# Fitting a minibinder to a bacterial (4Fe-4S)-binding protein

The binder covers a helical stretch of this bacterial (4Fe-4S)-binding protein, where exposed hydrophobic side chains lie among lysines, and reaches the charged loops nearby. It is a 64-residue minibinder that presents two helices to this surface. Every structure and outcome described here is computed rather than measured.

Target sequence: MNKTININMNKCDGDGICLTNCPNQVFELREITTDEYDSLNFLGKFKTKIKGRVKSFAVNFENCVECGLCIEKCHERAIQFI

Starting binder: GINDDEYEELIKLFGAFKDYLDKQEKKKKDGKMSKDEEDDYKENKELYDEAKKVIKNYKERKKQ

This is the structural model for those sequences.
Amino acid sequence: MNKTININMNKCDGDGICLTNCPNQVFELREITTDEYDSLNFLGKFKTKIKGRVKSFAVNFENCVECGLCIEKCHERAIQFI
Amino acid sequence: GINDDEYEELIKLFGAFKDYLDKQEKKKKDGKMSKDEEDDYKENKELYDEAKKVIKNYKERKKQ
């Protein structure tokens, strides 16, 4: 695996779609820290205040088989391979 | 519901977000939006409407 997963935290709303659709349990939901929140742009901060601080993280990316379901199913288009 | 500190930050962000959407609306009218930008615009409009509900609900709680 020469790629990794990037999650755009300014777009992620933490709805759990990637977690539910990933067969290899690559993702986990957690609340972002205050430092992580402060790093968001104004759109990200606004979305976070409305949707909540819970966001998706690729904690087990070594399990990824590049099926692409997380990217396809993410309506916020927050996930990409890099 | 949101607390008073969260409301104060939300109001500041809401004003900036409205200005941003007004600019995006002009870009849409000029025909310069890509498909991705139109999808972003649609999502942001929905978020704006959701934010209005949060603000309305906060104001209603303060009246009680």

Each round mutates the parent, meaning the best design so far, and is compared with it. Mutations are always in the binder, and the target's residues are marked as such.

## Around target F46 and I50

Problem 1. What do F14Y in helix 1 and E43F and L47D in helix 2 do together?

Solution. They are predicted to impair binding severely, and no reliable pose emerges. In the parent, F14 touches target F46, E43 pairs with target R77, and L47 lies against target F46, K47, I50 and K51. Aspartate in that greasy spot is a plausible cause, though not an isolated one.

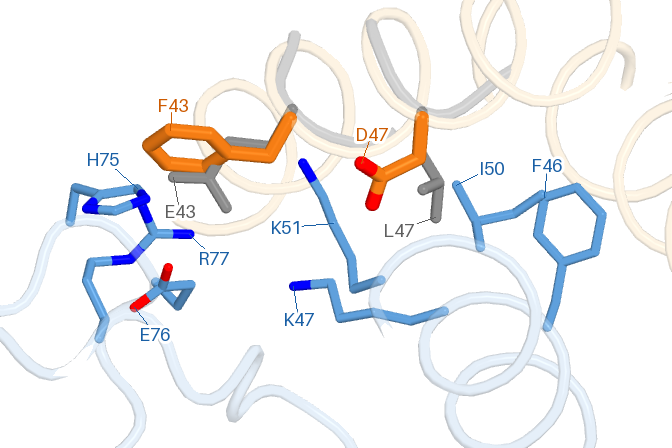
L47D and E43F overlaid on the parent's pose near target F46, I50 and R77, with old side chains gray, new ones orange and target residues blue. The close-ups each come from a single predicted structure, whose polar contacts are dashed; the text goes by what most predictions agree on, which may be fewer bonds.

Problem 2. How does L10I in helix 1 fare with V54K in helix 2?

Solution. The pair is predicted to improve binding and becomes the parent. I10 keeps target I50 but gives up target F46. K54 rests on target I50, which valine only grazed, so its longer chain may cover that hydrophobic residue better.

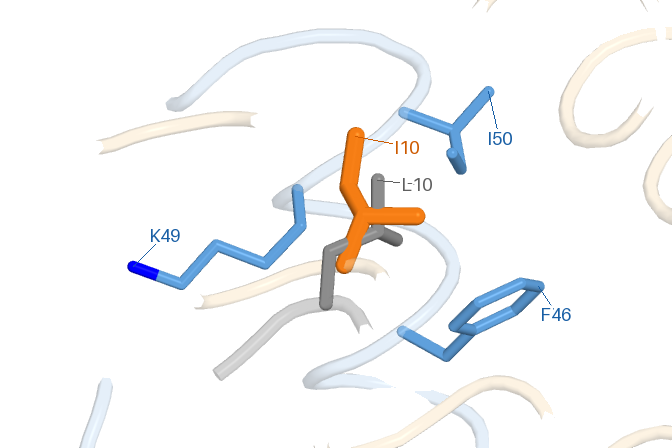
L10I beside target F46, K49 and I50.

Problem 3. What follows from E9D, L47S and E50R?

Solution. The variant scores far below the parent, with no dependable pose. Aspartate shortens the side chain facing target K49, serine removes much of the central leucine, and arginine replaces a salt bridge to target K51 with potential repulsion.

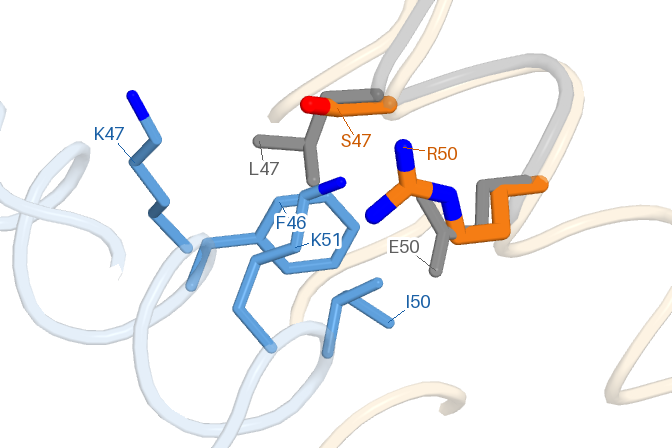
L47S and E50R overlaid on the parent's pose near target F46, I50 and K51.

Problem 4. How does helix 2 take L47Q, E50P and A51G?

Solution. Binding is predicted to weaken. Q47 retains only target F46, P50 loses the salt bridge to target K51, and G51 scarcely reaches target F46 and I50. Proline may also disturb the helix.

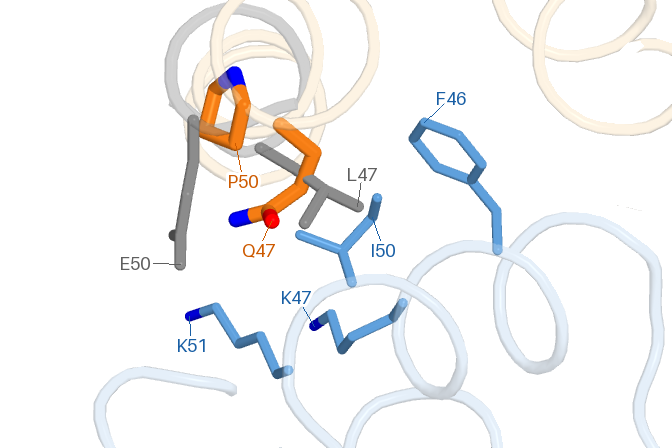
L47Q and E50P beside target F46, K47, I50 and K51.

## The hydrophobic face and its flanks

Problem 5. What do E9Q, L13W and F17L do in helix 1?

Solution. Predicted binding weakens sharply, and the pose is uncertain. The parent's L13 fits against target F42, K45 and F46, where tryptophan may be too bulky. The variant also loses the charge near target K49 and the ring over target F42, L43 and F46.

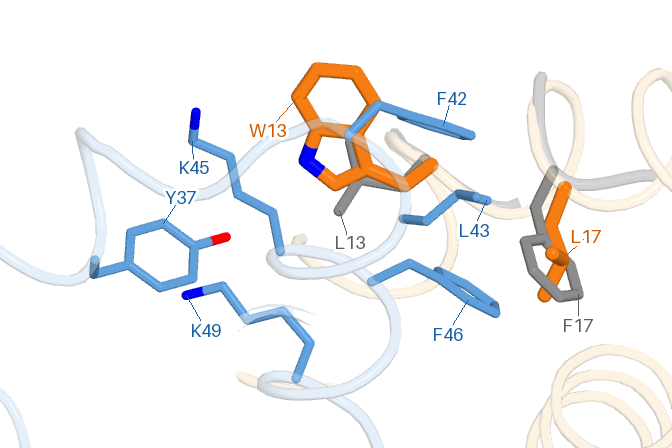
L13W and F17L overlaid on the parent's pose near target F42, K45 and F46.

Problem 6. Where do F17V and L47Y place the design?

Solution. It scores below the parent. V17 keeps all three of phenylalanine's partners. Y47 gains a hydrogen bond to target K47 but loses target I50, perhaps a poor exchange for hydrophobic packing.

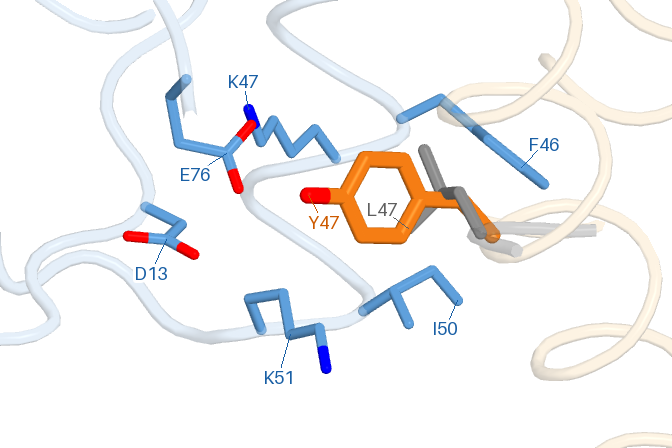
L47Y beside target F46, K47, I50 and K51.

Problem 7. What happens with I10L, K54V and the loop mutation K32L?

Solution. They are predicted to impair binding greatly, leaving no trustworthy pose. Two undo round 2 at target I50, while K32 has no steady partner. The starting design docks with L10 and V54, so contacts alone do not explain this.

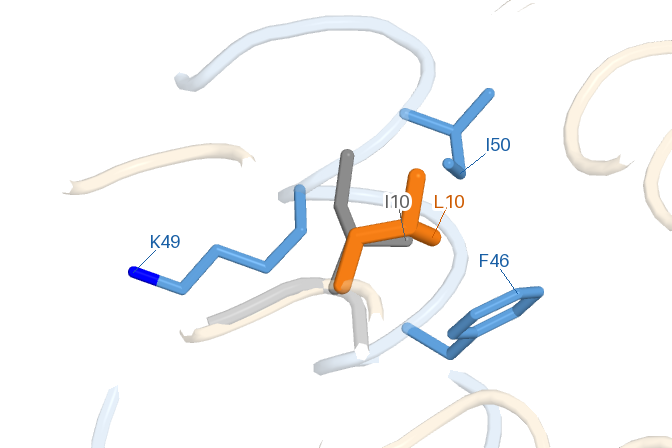
I10L overlaid on the parent's pose near target F46, K49 and I50.

Problem 8. How does F17V fare alongside E43D?

Solution. The variant scores about level with the parent, which stays. V17 still covers target F42, L43 and F46, suggesting that a ring is unnecessary there. D43 keeps the salt bridge to target R77 but sits near the like charge of target E76.

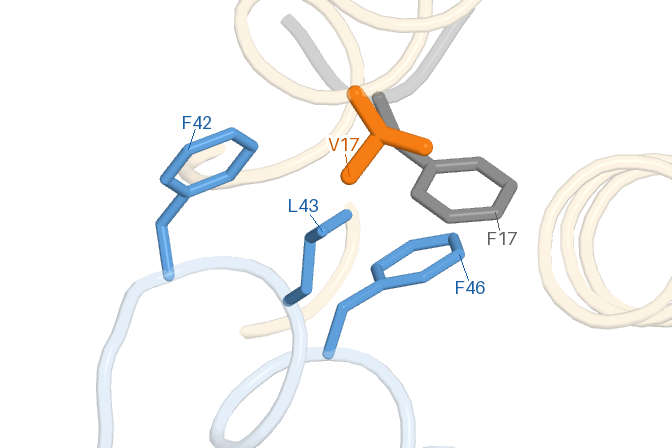
F17V beside target F42, L43 and F46.

## The loops and the helical patch

Problem 9. What comes of replacing three acids through E9S, D40A and E43L?

Solution. This is predicted to strengthen binding and is carried forward. S9 still touches target K49, while A40 gives up salt bridges to target K11 and R77. L43 trades its bridge to target R77 for packing on target E76, where a neutral side chain may sit more comfortably.

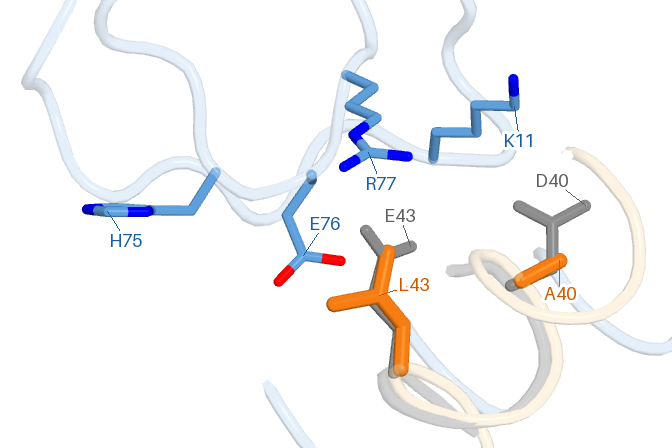
E43L and D40A beside target K11, H75, E76 and R77.

Problem 10. What is the effect of A16M, F17V and A51G?

Solution. The trio scores below the parent. M16 stays on target F42 and V17 keeps its partners, but G51 makes only faint contact with target F46 and I50. Binder S9 also loses target K49.

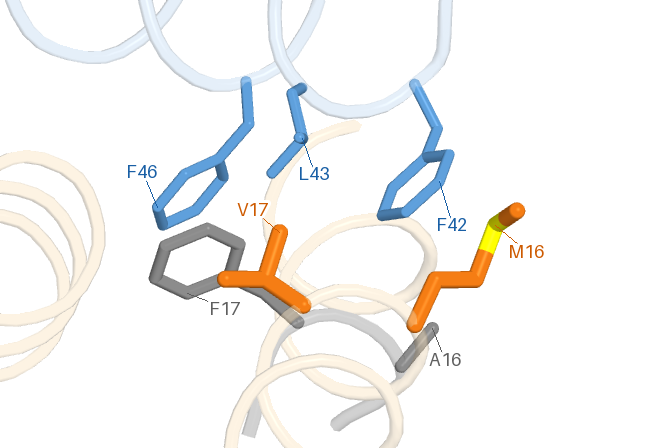
F17V and A16M beside target F42, L43 and F46.

Problem 11. How do Y20H, D39L and A51G compare with the parent?

Solution. They score far below it, without a credible pose. Leucine cannot maintain D39's salt bridge to target R77. The other mutations shrink side chains facing target L43 and target F46 and I50, so the cause is unresolved.

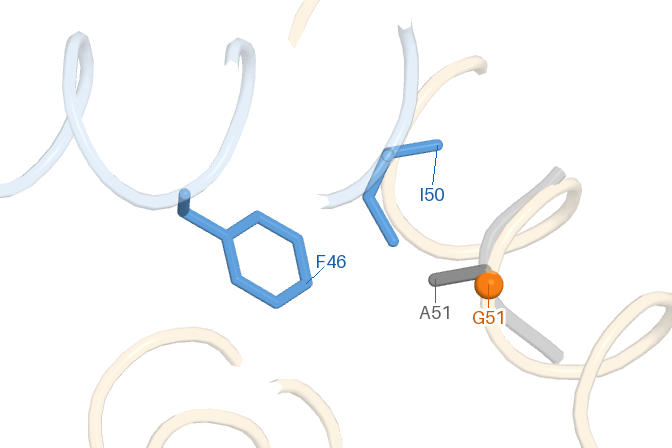
A51G overlaid on the parent's pose near target F46 and I50.

Problem 12. What do G1S, F14Y and D39L bring?

Solution. Binding is predicted to weaken greatly, and the binder docks differently. Y14 hardly meets target F46, and L39 loses target R77. Position 1, in a loop, has no steady contact either way.

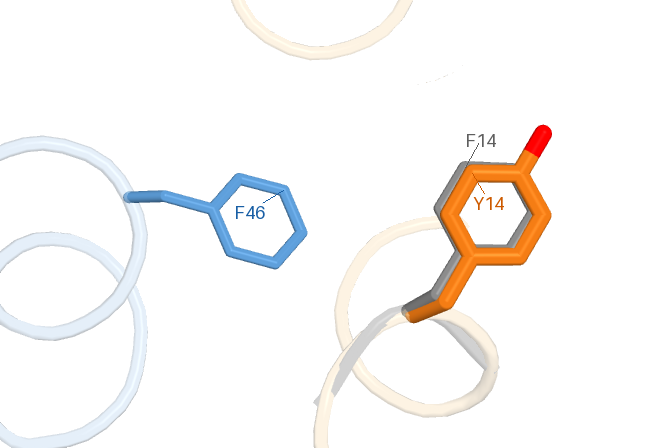
F14Y near target F46, with the parent laid onto the new pose.

Problem 13. How do A16M and F17V fare with A40D?

Solution. The combination is predicted to improve binding and becomes the parent. M16 lies on target F42, V17 covers target F42, L43 and F46, and D40 restores the salt bridge to target K11. Round 10 shares the first two mutations, so the difference lies in regaining D40, keeping A51, or both.

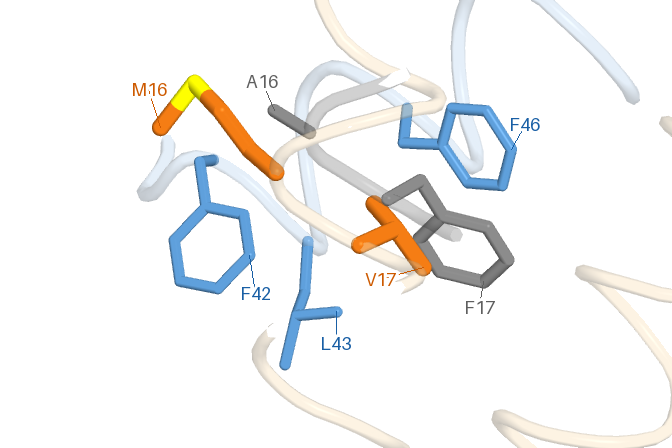
F17V and A16M against target F42, L43 and F46.

Problem 14. What do L43D and A51G do in helix 2?

Solution. They are predicted to impair binding. D43 bridges to target R77 but brings negative charge near target E76, and binder D36 loses its own bridge to target R77. G51 again thins the contact with target F46 and I50.

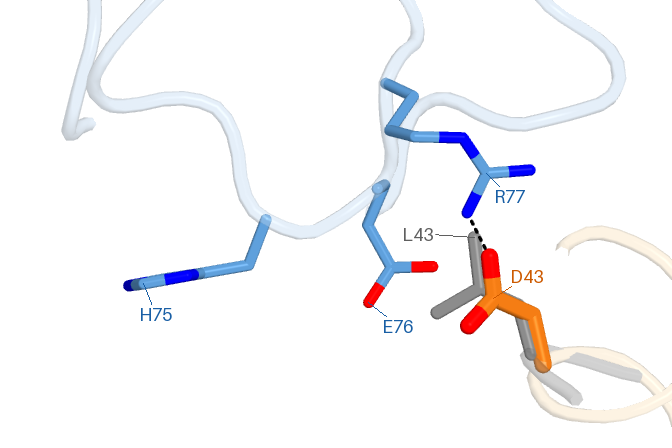
L43D beside target H75, E76 and R77.

Problem 15. How does helix 1 respond to I10L, F14Y and D22A?

Solution. The design scores far below the parent and has no reliable pose. In the parent, I10 meets target I50, F14 meets target F46, and D22 has no steady partner. F14Y recurs in large losses, hinting that its hydroxyl is unwelcome, though it never appears alone.

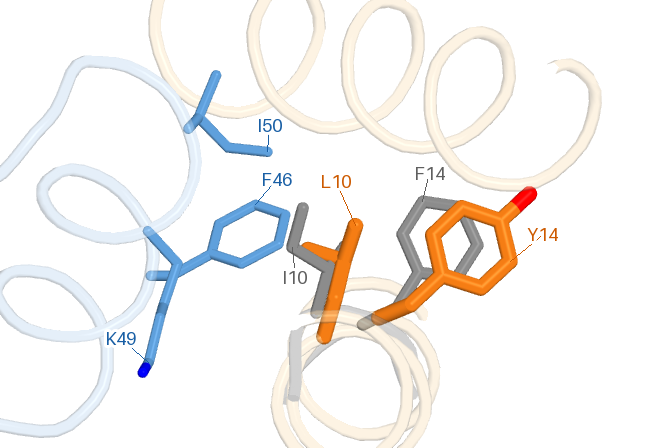
I10L and F14Y near target F46, K49 and I50.

Problem 16. What results from the aromatic pair L43Y and E46F?

Solution. A large weakening of binding is predicted. Y43 hydrogen-bonds to target D13 and touches target K47 and E76, while F46 loses glutamate's slight contact with target H75. Binder F14 and E50 slip off target F46 and I50, so the added bulk may displace the central packing.

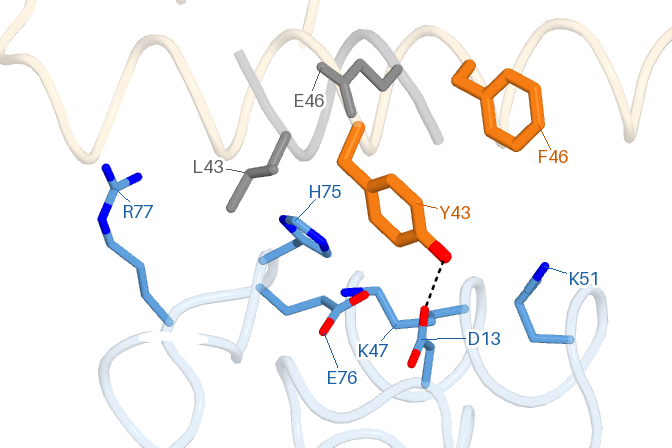
L43Y and E46F near target D13, K47, H75, E76 and R77.

## Target F42 and the surrounding charges

Problem 17. What do K18R, Y20H and D39L change?

Solution. The variant scores far below the parent. Position 18 still has no steady partner, H20 keeps target F42 and L43, and L39 still touches target R77. These contacts do not explain the drop, although removing an acid near arginine could matter.

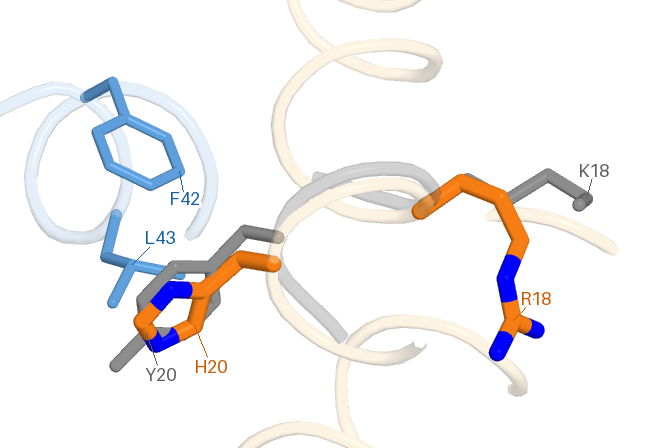
Y20H and K18R with target F42 and L43.

Problem 18. How do S9E, Y20H and A51G fare together?

Solution. They are predicted to strengthen binding, giving a new parent. E9 hydrogen-bonds to target Y37 and forms a salt bridge with target K49, as binder E6 now does too. H20 keeps only target F42, and G51 scarcely touches the target, but binder K54 gains a hydrogen bond to the backbone of target I50. The new polar contacts may outweigh the lost packing.

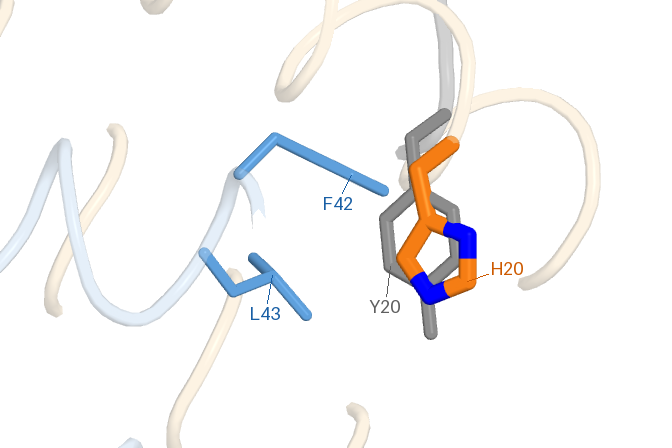
Y20H beside target F42 and L43.

Problem 19. What is the outcome of E6K, H20Y and K54H?

Solution. Binding is predicted to weaken markedly. K6 loses the salt bridge to target K49, and H54 touches target I50 without the backbone hydrogen bond. Y20 regains target L43, which apparently does not compensate.

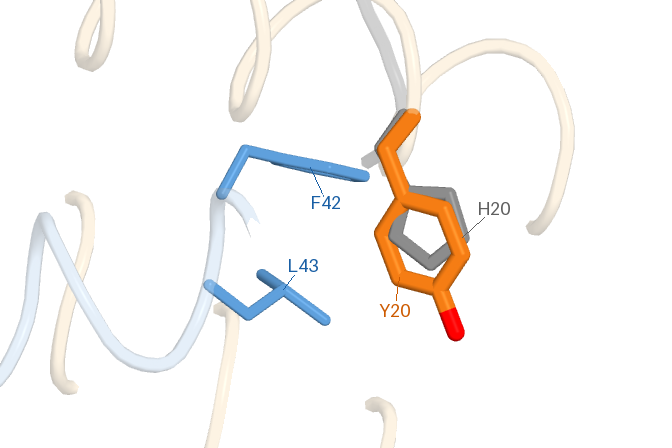
H20Y beside target F42 and L43.

## What this target wants

The best design comes from round 18. It scores far above the start, has a confidently predicted interface, and carries L10I, A16M, F17V, Y20H, E43L, A51G and V54K.

Final binder: GINDDEYEEIIKLFGMVKDHLDKQEKKKKDGKMSKDEEDDYKLNKELYDEGKKKIKNYKERKKQ

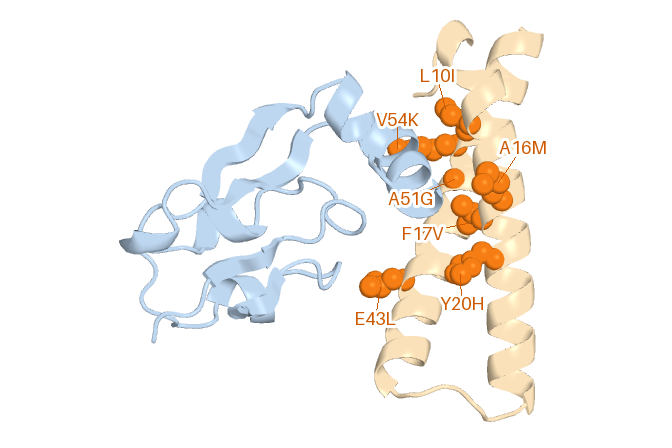
The final complex, with the target pale blue, the binder pale orange and side chains that differ from the start as orange spheres.

Because mutations come in groups, individual preferences are inferences. The predictions favor hydrophobic cover for target F42, L43, F46 and I50, supplied by binder L13, F14, M16, V17 and L47, with isoleucine at position 10 alongside.

Around that center, they favor acids facing the target's basic residues: binder E6 and E9 at target K49, D39 near target R77, D40 at target K11, and E50 at target K51. Binder position 43 appears to suit leucine against the target's H75 to R77 loop, and position 54 a lysine that reaches the backbone of target I50. Binder H20 and G51 seem acceptable only in some combinations.

The predictions disfavor variants with polar replacements for binder L47, tyrosine at 14, leucine at 39, aromatic rings at 43, or positive charge at 6 or 50.